A binder to this site on the DUF2218 domain-containing protein from Corynebacterium has to satisfy a mixed surface: a helical face rich in alanine and glycine, a neighbouring strand bearing a tryptophan, and a border of largely acidic side chains. The binder here is a nanobody. All structures are computed rather than measured, and each change in binding reflects how a structure prediction model rates that variant's interface.

Target sequence: MTASSTARVRCDRPGRYARLLAGRFTHAAHTEWDSGSGRGHMLFTWGHEGEVAMIAGDGVLLLQLECPAEELDQFEAMIGGGLAEIARGTGLEVAWKRTGGQDGTRWVADRDGEPGALG

Starting nanobody: QVQLVESGGGLVQAGGSLRLSCAASVFTVSDYVVGWYRQAPGKQRELVAAIRPGGGTDYGDSVKGRFTISRGNAKNTVYLQMNSLSVEDTAVYYCARSLSRTEGPLYYGVRLYWGQGTQVTVSS

The two are predicted to dock like this:
Amino acid sequence: MTASSTARVRCDRPGRYARLLAGRFTHAAHTEWDSGSGRGHMLFTWGHEGEVAMIAGDGVLLLQLECPAEELDQFEAMIGGGLAEIARGTGLEVAWKRTGGQDGTRWVADRDGEPGALG
Amino acid sequence: QVQLVESGGGLVQAGGSLRLSCAASVFTVSDYVVGWYRQAPGKQRELVAAIRPGGGTDYGDSVKGRFTISRGNAKNTVYLQMNSLSVEDTAVYYCARSLSRTEGPLYYGVRLYWGQGTQVTVSS
């Protein structure tokens, strides 16, 4: 059974984050990012199936995830955690919302200068 | 600055028990996913157990039912209780932490901050 999850990531450079996120996964997915349209996707075919659409809007990066329901937790973690790793130092938050309005997982990049932040 | 200090490793007879501790400094263990990995000689490092900020736990198949991960927030320490040990549990055990704060599990391709490891040796 296919499940879906969406994250609306507030950030100042959504296109840049989409490009960096696609770049992170070139070894695990077929990726595309078009800066002109502000749209792209990542299609995961190695080991497990999943698709992430990325849309850069004004001050927001929209992530739309579809995958088998039993892999939803792992895909949310891989994409949200991966983006938080890219955005280290910024406090960027990825909060997934699943079909039916159920909260998914939440991922928060450390802010520079916080206790526990890795430099 | 950030440190993960493992302790509690050593030599134990098969069927015995050990408790590993991972003491954390400069960060709160309940803000991150913290877990234990192990690496036996000639093998790849594998997940043993992880605990999420909300308390959810994940275990490797080979240790489920025998090992228990827990967290002592007052001591800012994560524990691994290892029961019914066998020679196949012999390995270096590493504490590890996610790079970001999270409510979710450890995931494929995650970058982790690692402790130095502690040796567990199970004699027959």

Numbering is sequential along each chain and follows no antibody scheme. Each trial is compared with the reference, the best design so far. In the starting model, the binder's CDR3 makes most of the contacts, pairing with the target's strand and reaching across its helix.

Trial 1 makes F27L+G104I+Y113L, and predicted binding is sharply reduced. In the reference, the binder's F27 in CDR1 and G104 in CDR3 only graze the target, while Y113, at the end of CDR3, rests against target L118. The variant has no reliable pose. Lost aromatic packing or a strained loop could be responsible, but the substitutions cannot be separated.

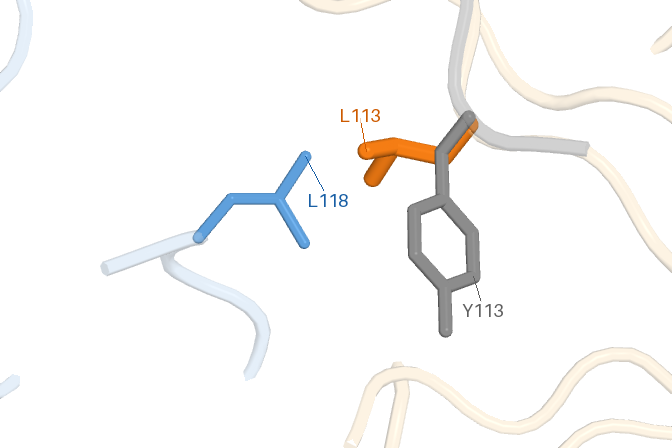
Y113L beside target L118, overlaid on the reference pose, with the old side chain gray, the new one orange and the target blue. Dashes in these pictures mark polar contacts in a single prediction; a bond that most other predictions lack is treated as absent in the text.

Trial 2, R97Q+T102S+R111D in CDR3, is expected to hurt badly. Beforehand, the binder's R97 hydrogen-bonds to the backbone of target G116, T102 leans on target W107, and R111 lies against target E85. The model cannot place the variant with confidence. An aspartate near that glutamate may be repelled, though any of the three changes could contribute.

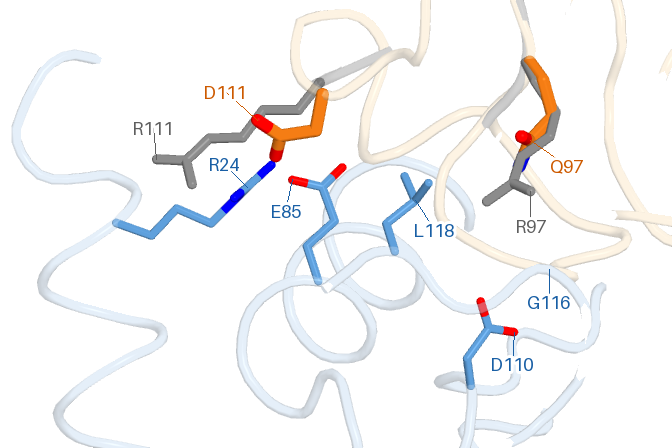
R111D and R97Q on the reference pose, with target R24, E85, D110, G116 and L118.

With R101K+L106E+Y107T in trial 3, predicted affinity falls steeply. In the reference CDR3, R101 forms salt bridges with target D110 and E114, the L106 backbone bonds to target Q74, and Y107 covers target A77, M78, G81 and W107. No dependable pose remains. Threonine is probably too small to replace the ring, and glutamate adds charge to a loop facing an acidic site.

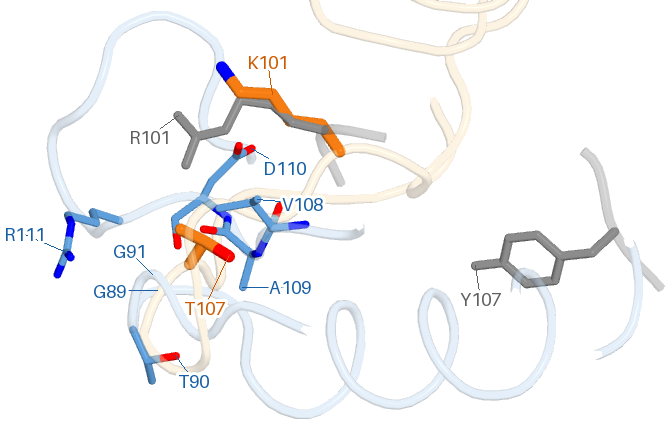
Y107T and R101K on the reference pose, with target residues including V108, A109 and D110.

Trial 4 introduces E103L+L106N+Y107F in CDR3, and by the model the variant is far less likely to bind. The binder's E103 and L106 originally make backbone hydrogen bonds to target R106 and Q74. Phenylalanine lacks the hydroxyl with which binder Y107 can bond to target E85 and the G81 backbone. With three changes and an uncertain pose, the cause stays open.

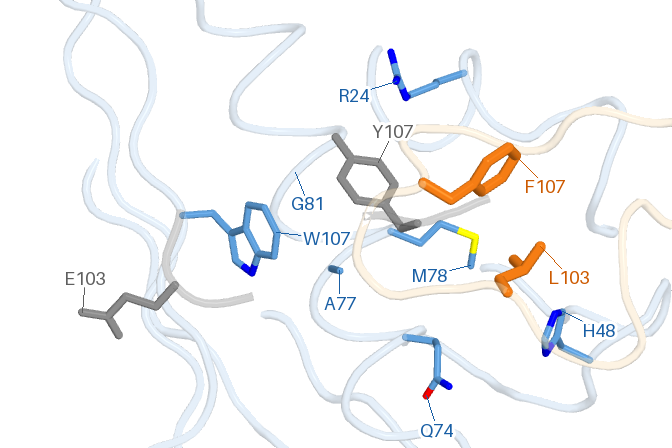
Y107F and E103L, with target residues including A77, M78, G81 and W107.

Trial 5 makes S100V in CDR3, and predicted binding is greatly improved. The serine only brushes target A84, W107 and V108, whereas valine packs against target A84 and E85. A compact nonpolar side chain plausibly fills the space between helix and strand better. The gain comes despite losing the salt bridge from binder R52 to target D73 and the backbone bond from binder E103 to target R106. S100V is carried forward.

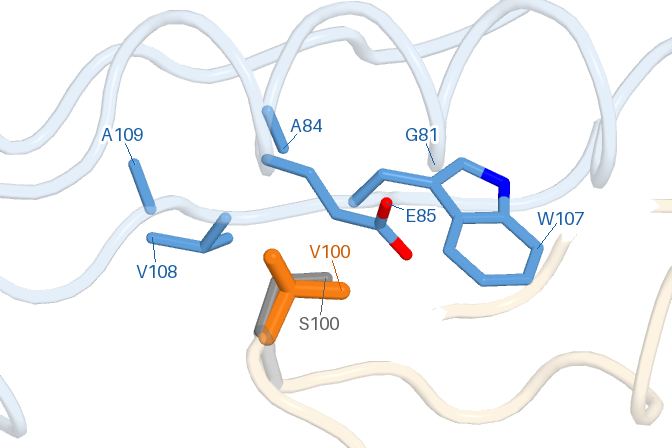
S100V among target G81, A84, E85, W107, V108 and A109.

Trial 6 adds Y32R+Y107W+V110S, and predicted affinity rises. In CDR1, R32 makes a salt bridge to target D110 in place of tyrosine's hydrogen bond and packing, while binder R97 loses its own bridge to that aspartate. In CDR3, the new tryptophan keeps the tyrosine's packing partners and trades a hydrogen bond to target E85 for packing against it. Binder position 110 only skims that glutamate, before and after. All three substitutions join the reference, though this trial alone cannot divide the credit.

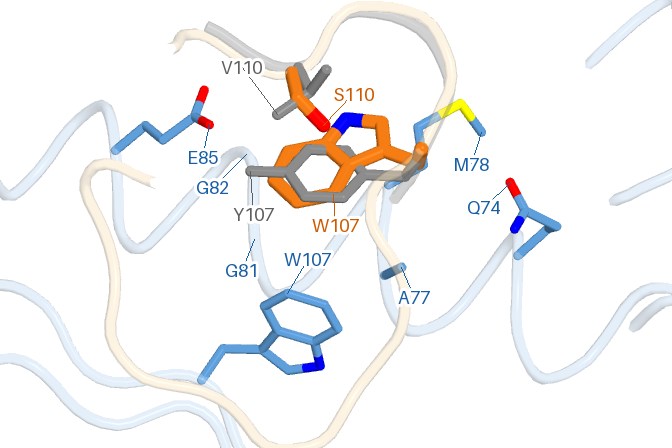
Y107W and V110S, with target residues including A77, M78, G81, E85 and W107.

In trial 7, W107R, predicted binding is strongly reduced. The binder's indole had spread over target A77, M78, G81, E85 and W107, and with arginine the model finds no convincing arrangement. A flexible, charged side chain seems a poor match for this mostly nonpolar patch, even with a glutamate at its edge.

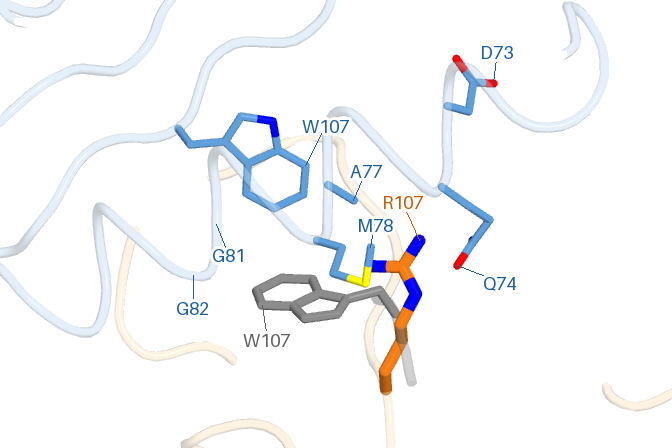
W107R on the reference pose, with target residues including A77, M78, G81 and W107.

Trial 8 combines V100Y+T102G+R111W, and predicted affinity drops a long way. The nanobody adopts a different pose. Its residue 100 leaves target A84, E85 and W107 and merely grazes target Q74, A77 and M78. Binder G102 holds no lasting contact, and the W111 backbone bonds to target H27 instead of E85. Tyrosine may be too bulky for the valine's niche, but its effect is not isolated.

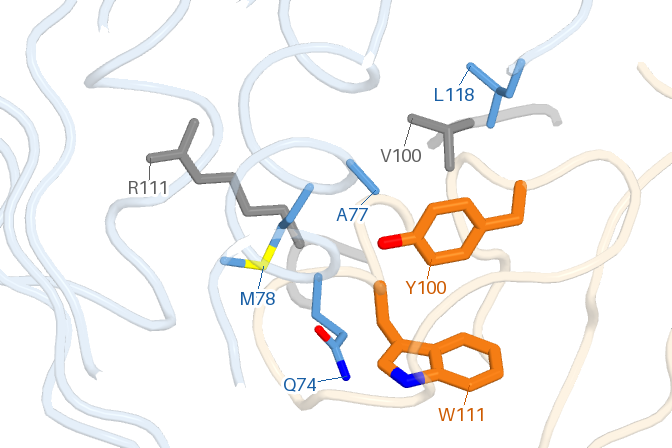
V100Y and R111W, with the reference binder laid onto the variant's pose, near target Q74, A77, M78 and L118.

Trial 9, the reversion R32Y, is expected to hurt. The salt bridge to target D110 gives way to a hydrogen bond and packing, and renewed contacts from binder V2 and R97 to target L118 do not compensate. This isolates a benefit from arginine, probably through charge pairing, and R32 stays.

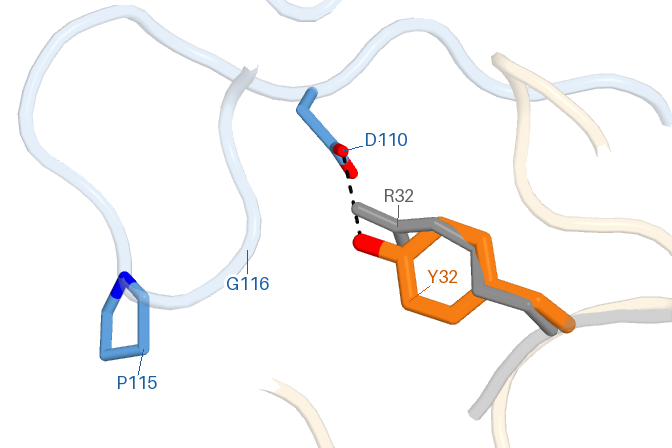
R32Y beside target D110, P115 and G116.

Trial 10 makes R32Y+T102P+W107F, leaving a design that the model finds much less likely to bind. The substitutions remove a charged partner for target D110, alter the residue bonded to the target's R106 backbone, and shrink the ring lying on the helix. No trustworthy pose emerges to show which matters most.

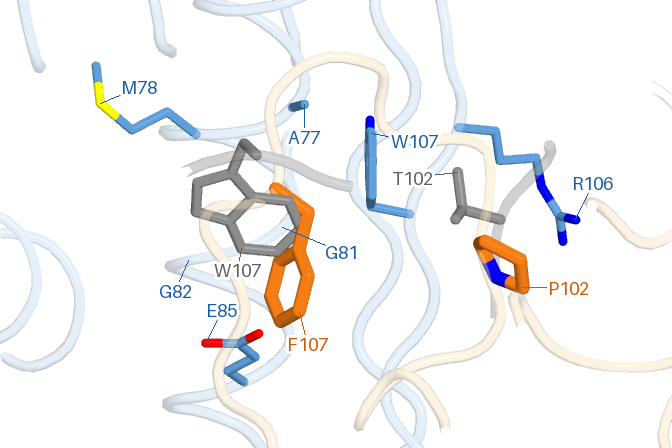
W107F and T102P on the reference pose, with target residues including A77, M78, E85, R106 and W107.

Under W107Y in trial 11, predicted affinity falls. Tyrosine hydrogen-bonds to target E85 and the G81 backbone but gives up packing against E85, and binder R111 no longer packs against target R24. The broader indole surface apparently outweighs those polar bonds, so the reference keeps tryptophan.

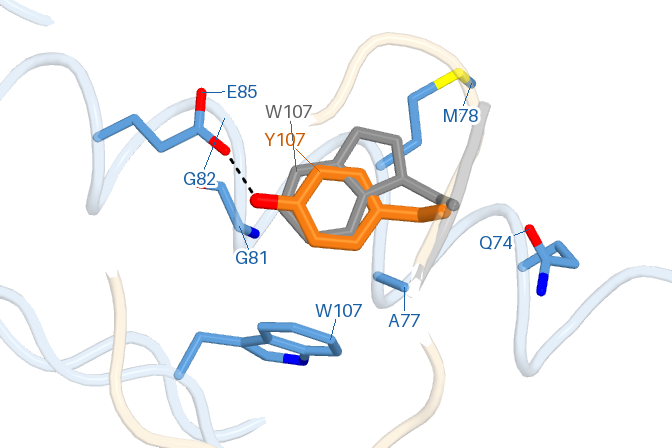
W107Y, with target residues including A77, M78, G81, E85 and W107.

Trial 12 makes T102P alone, and predicted binding is severely reduced. The binder's threonine bonds to the backbone of target R106 and sits against target W107, while the proline variant cannot be placed reliably. Proline has neither a hydroxyl nor an amide hydrogen and probably disrupts pairing with the strand. It could by itself account for trial 10.

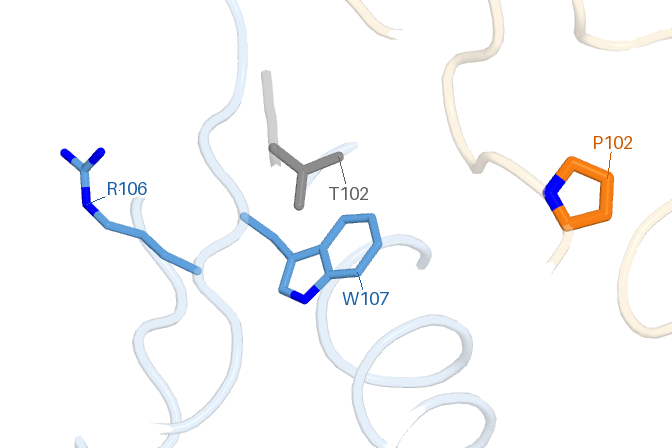
T102P on the reference pose, beside target R106 and W107.

Trial 13, Y108I, leaves predicted binding essentially unchanged. Neither side chain at this CDR3 position keeps a steady hold on the target, which may explain the tolerance. Binder R101 picks up packing against target V108 without evident benefit, and the reference retains Y108.

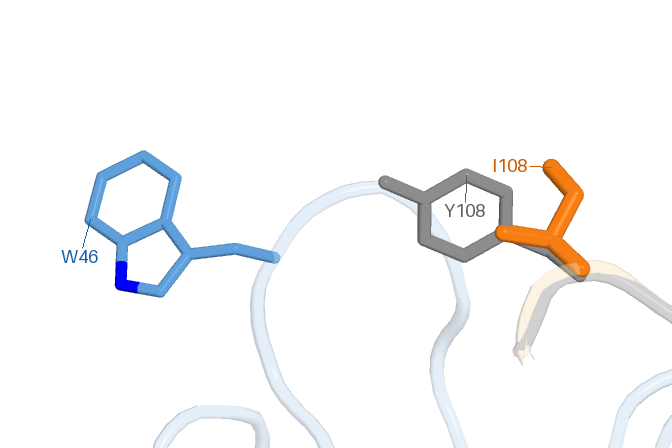
Y108I, shown with target W46.

Trial 14 makes P105N in CDR3, which is expected to hurt greatly. The proline nestles against target A77 and W107, and with asparagine the pose becomes uncertain. The ring likely supplies both nonpolar contact and a restraint on the loop's shape.

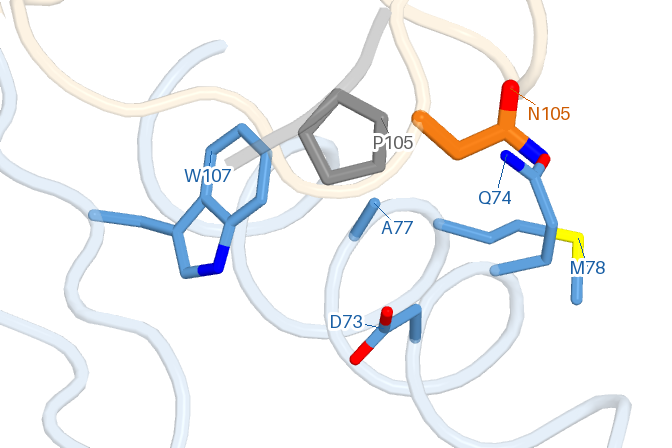
P105N on the reference pose, with target D73, Q74, A77, M78 and W107.

With G109K in trial 15, predicted affinity plunges. This CDR3 glycine makes a backbone hydrogen bond to target R24, and the lysine variant has no well-defined pose. The loop may need glycine's small size or backbone freedom, or the added positive charge may be repelled by that arginine.

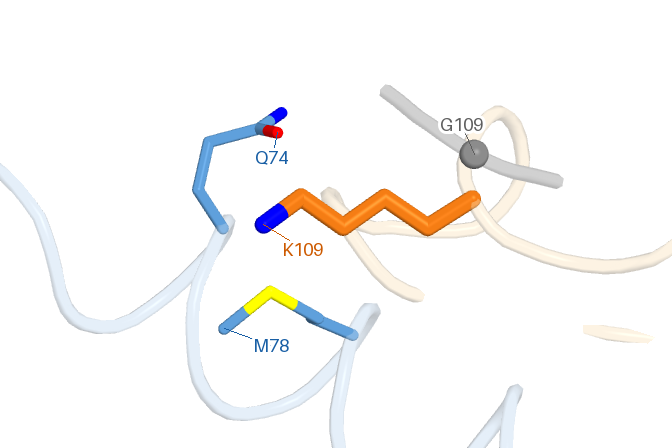
G109K on the reference pose, with target Q74 and M78.

Trial 16 makes R111W alone, and modelled binding is heavily reduced. The binder's arginine packs against target R24 and E85 and bonds to E85 through its backbone. With tryptophan, the model settles on no reliable placement. Despite the like charge of target R24, a slender cation beside the glutamate seems to fit better than a bulky ring.

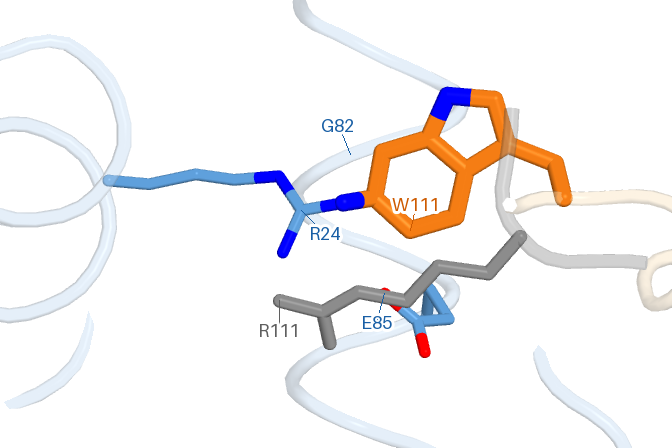
R111W among target R24, G82 and E85.

The best design overall is the reference from trial 6, carrying Y32R+S100V+Y107W+V110S. Its predicted binding is greatly improved over the start, and its interface is modelled with confidence.

Final nanobody: QVQLVESGGGLVQAGGSLRLSCAASVFTVSDRVVGWYRQAPGKQRELVAAIRPGGGTDYGDSVKGRFTISRGNAKNTVYLQMNSLSVEDTAVYYCARSLVRTEGPLWYGSRLYWGQGTQVTVSS

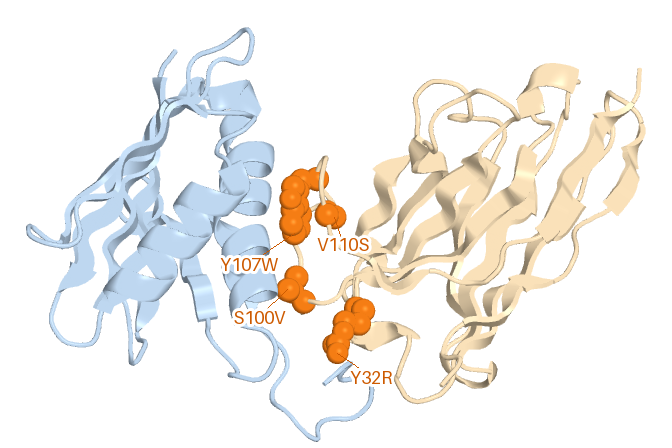
The whole final complex, with the target pale blue, the binder pale orange and the side chains that differ from the start as orange spheres.

The predictions favor a binder that lays nonpolar side chains across the target's helix and strand and meets the acidic border with positive charge. At binder position 100 they strongly prefer valine to serine, against target A84, E85 and W107. At binder 107 they favor a broad aromatic over target A77, M78 and G81, with tryptophan ahead of tyrosine and arginine far behind. Arginine suits binder position 32, opposite target D110, and position 111, beside target E85. Binder R101 also bridges to target D110 and E114, and binder L99 and Y113 cover target L118, though none is tested alone. Nor is V110S, while binder position 108 tolerates isoleucine. The model also favors keeping T102, P105 and G109, which probably shape CDR3 as well as touching the target. The changes to avoid in the binder are proline at 102, asparagine at 105, a long cation at 107 or 109, and tryptophan at 111.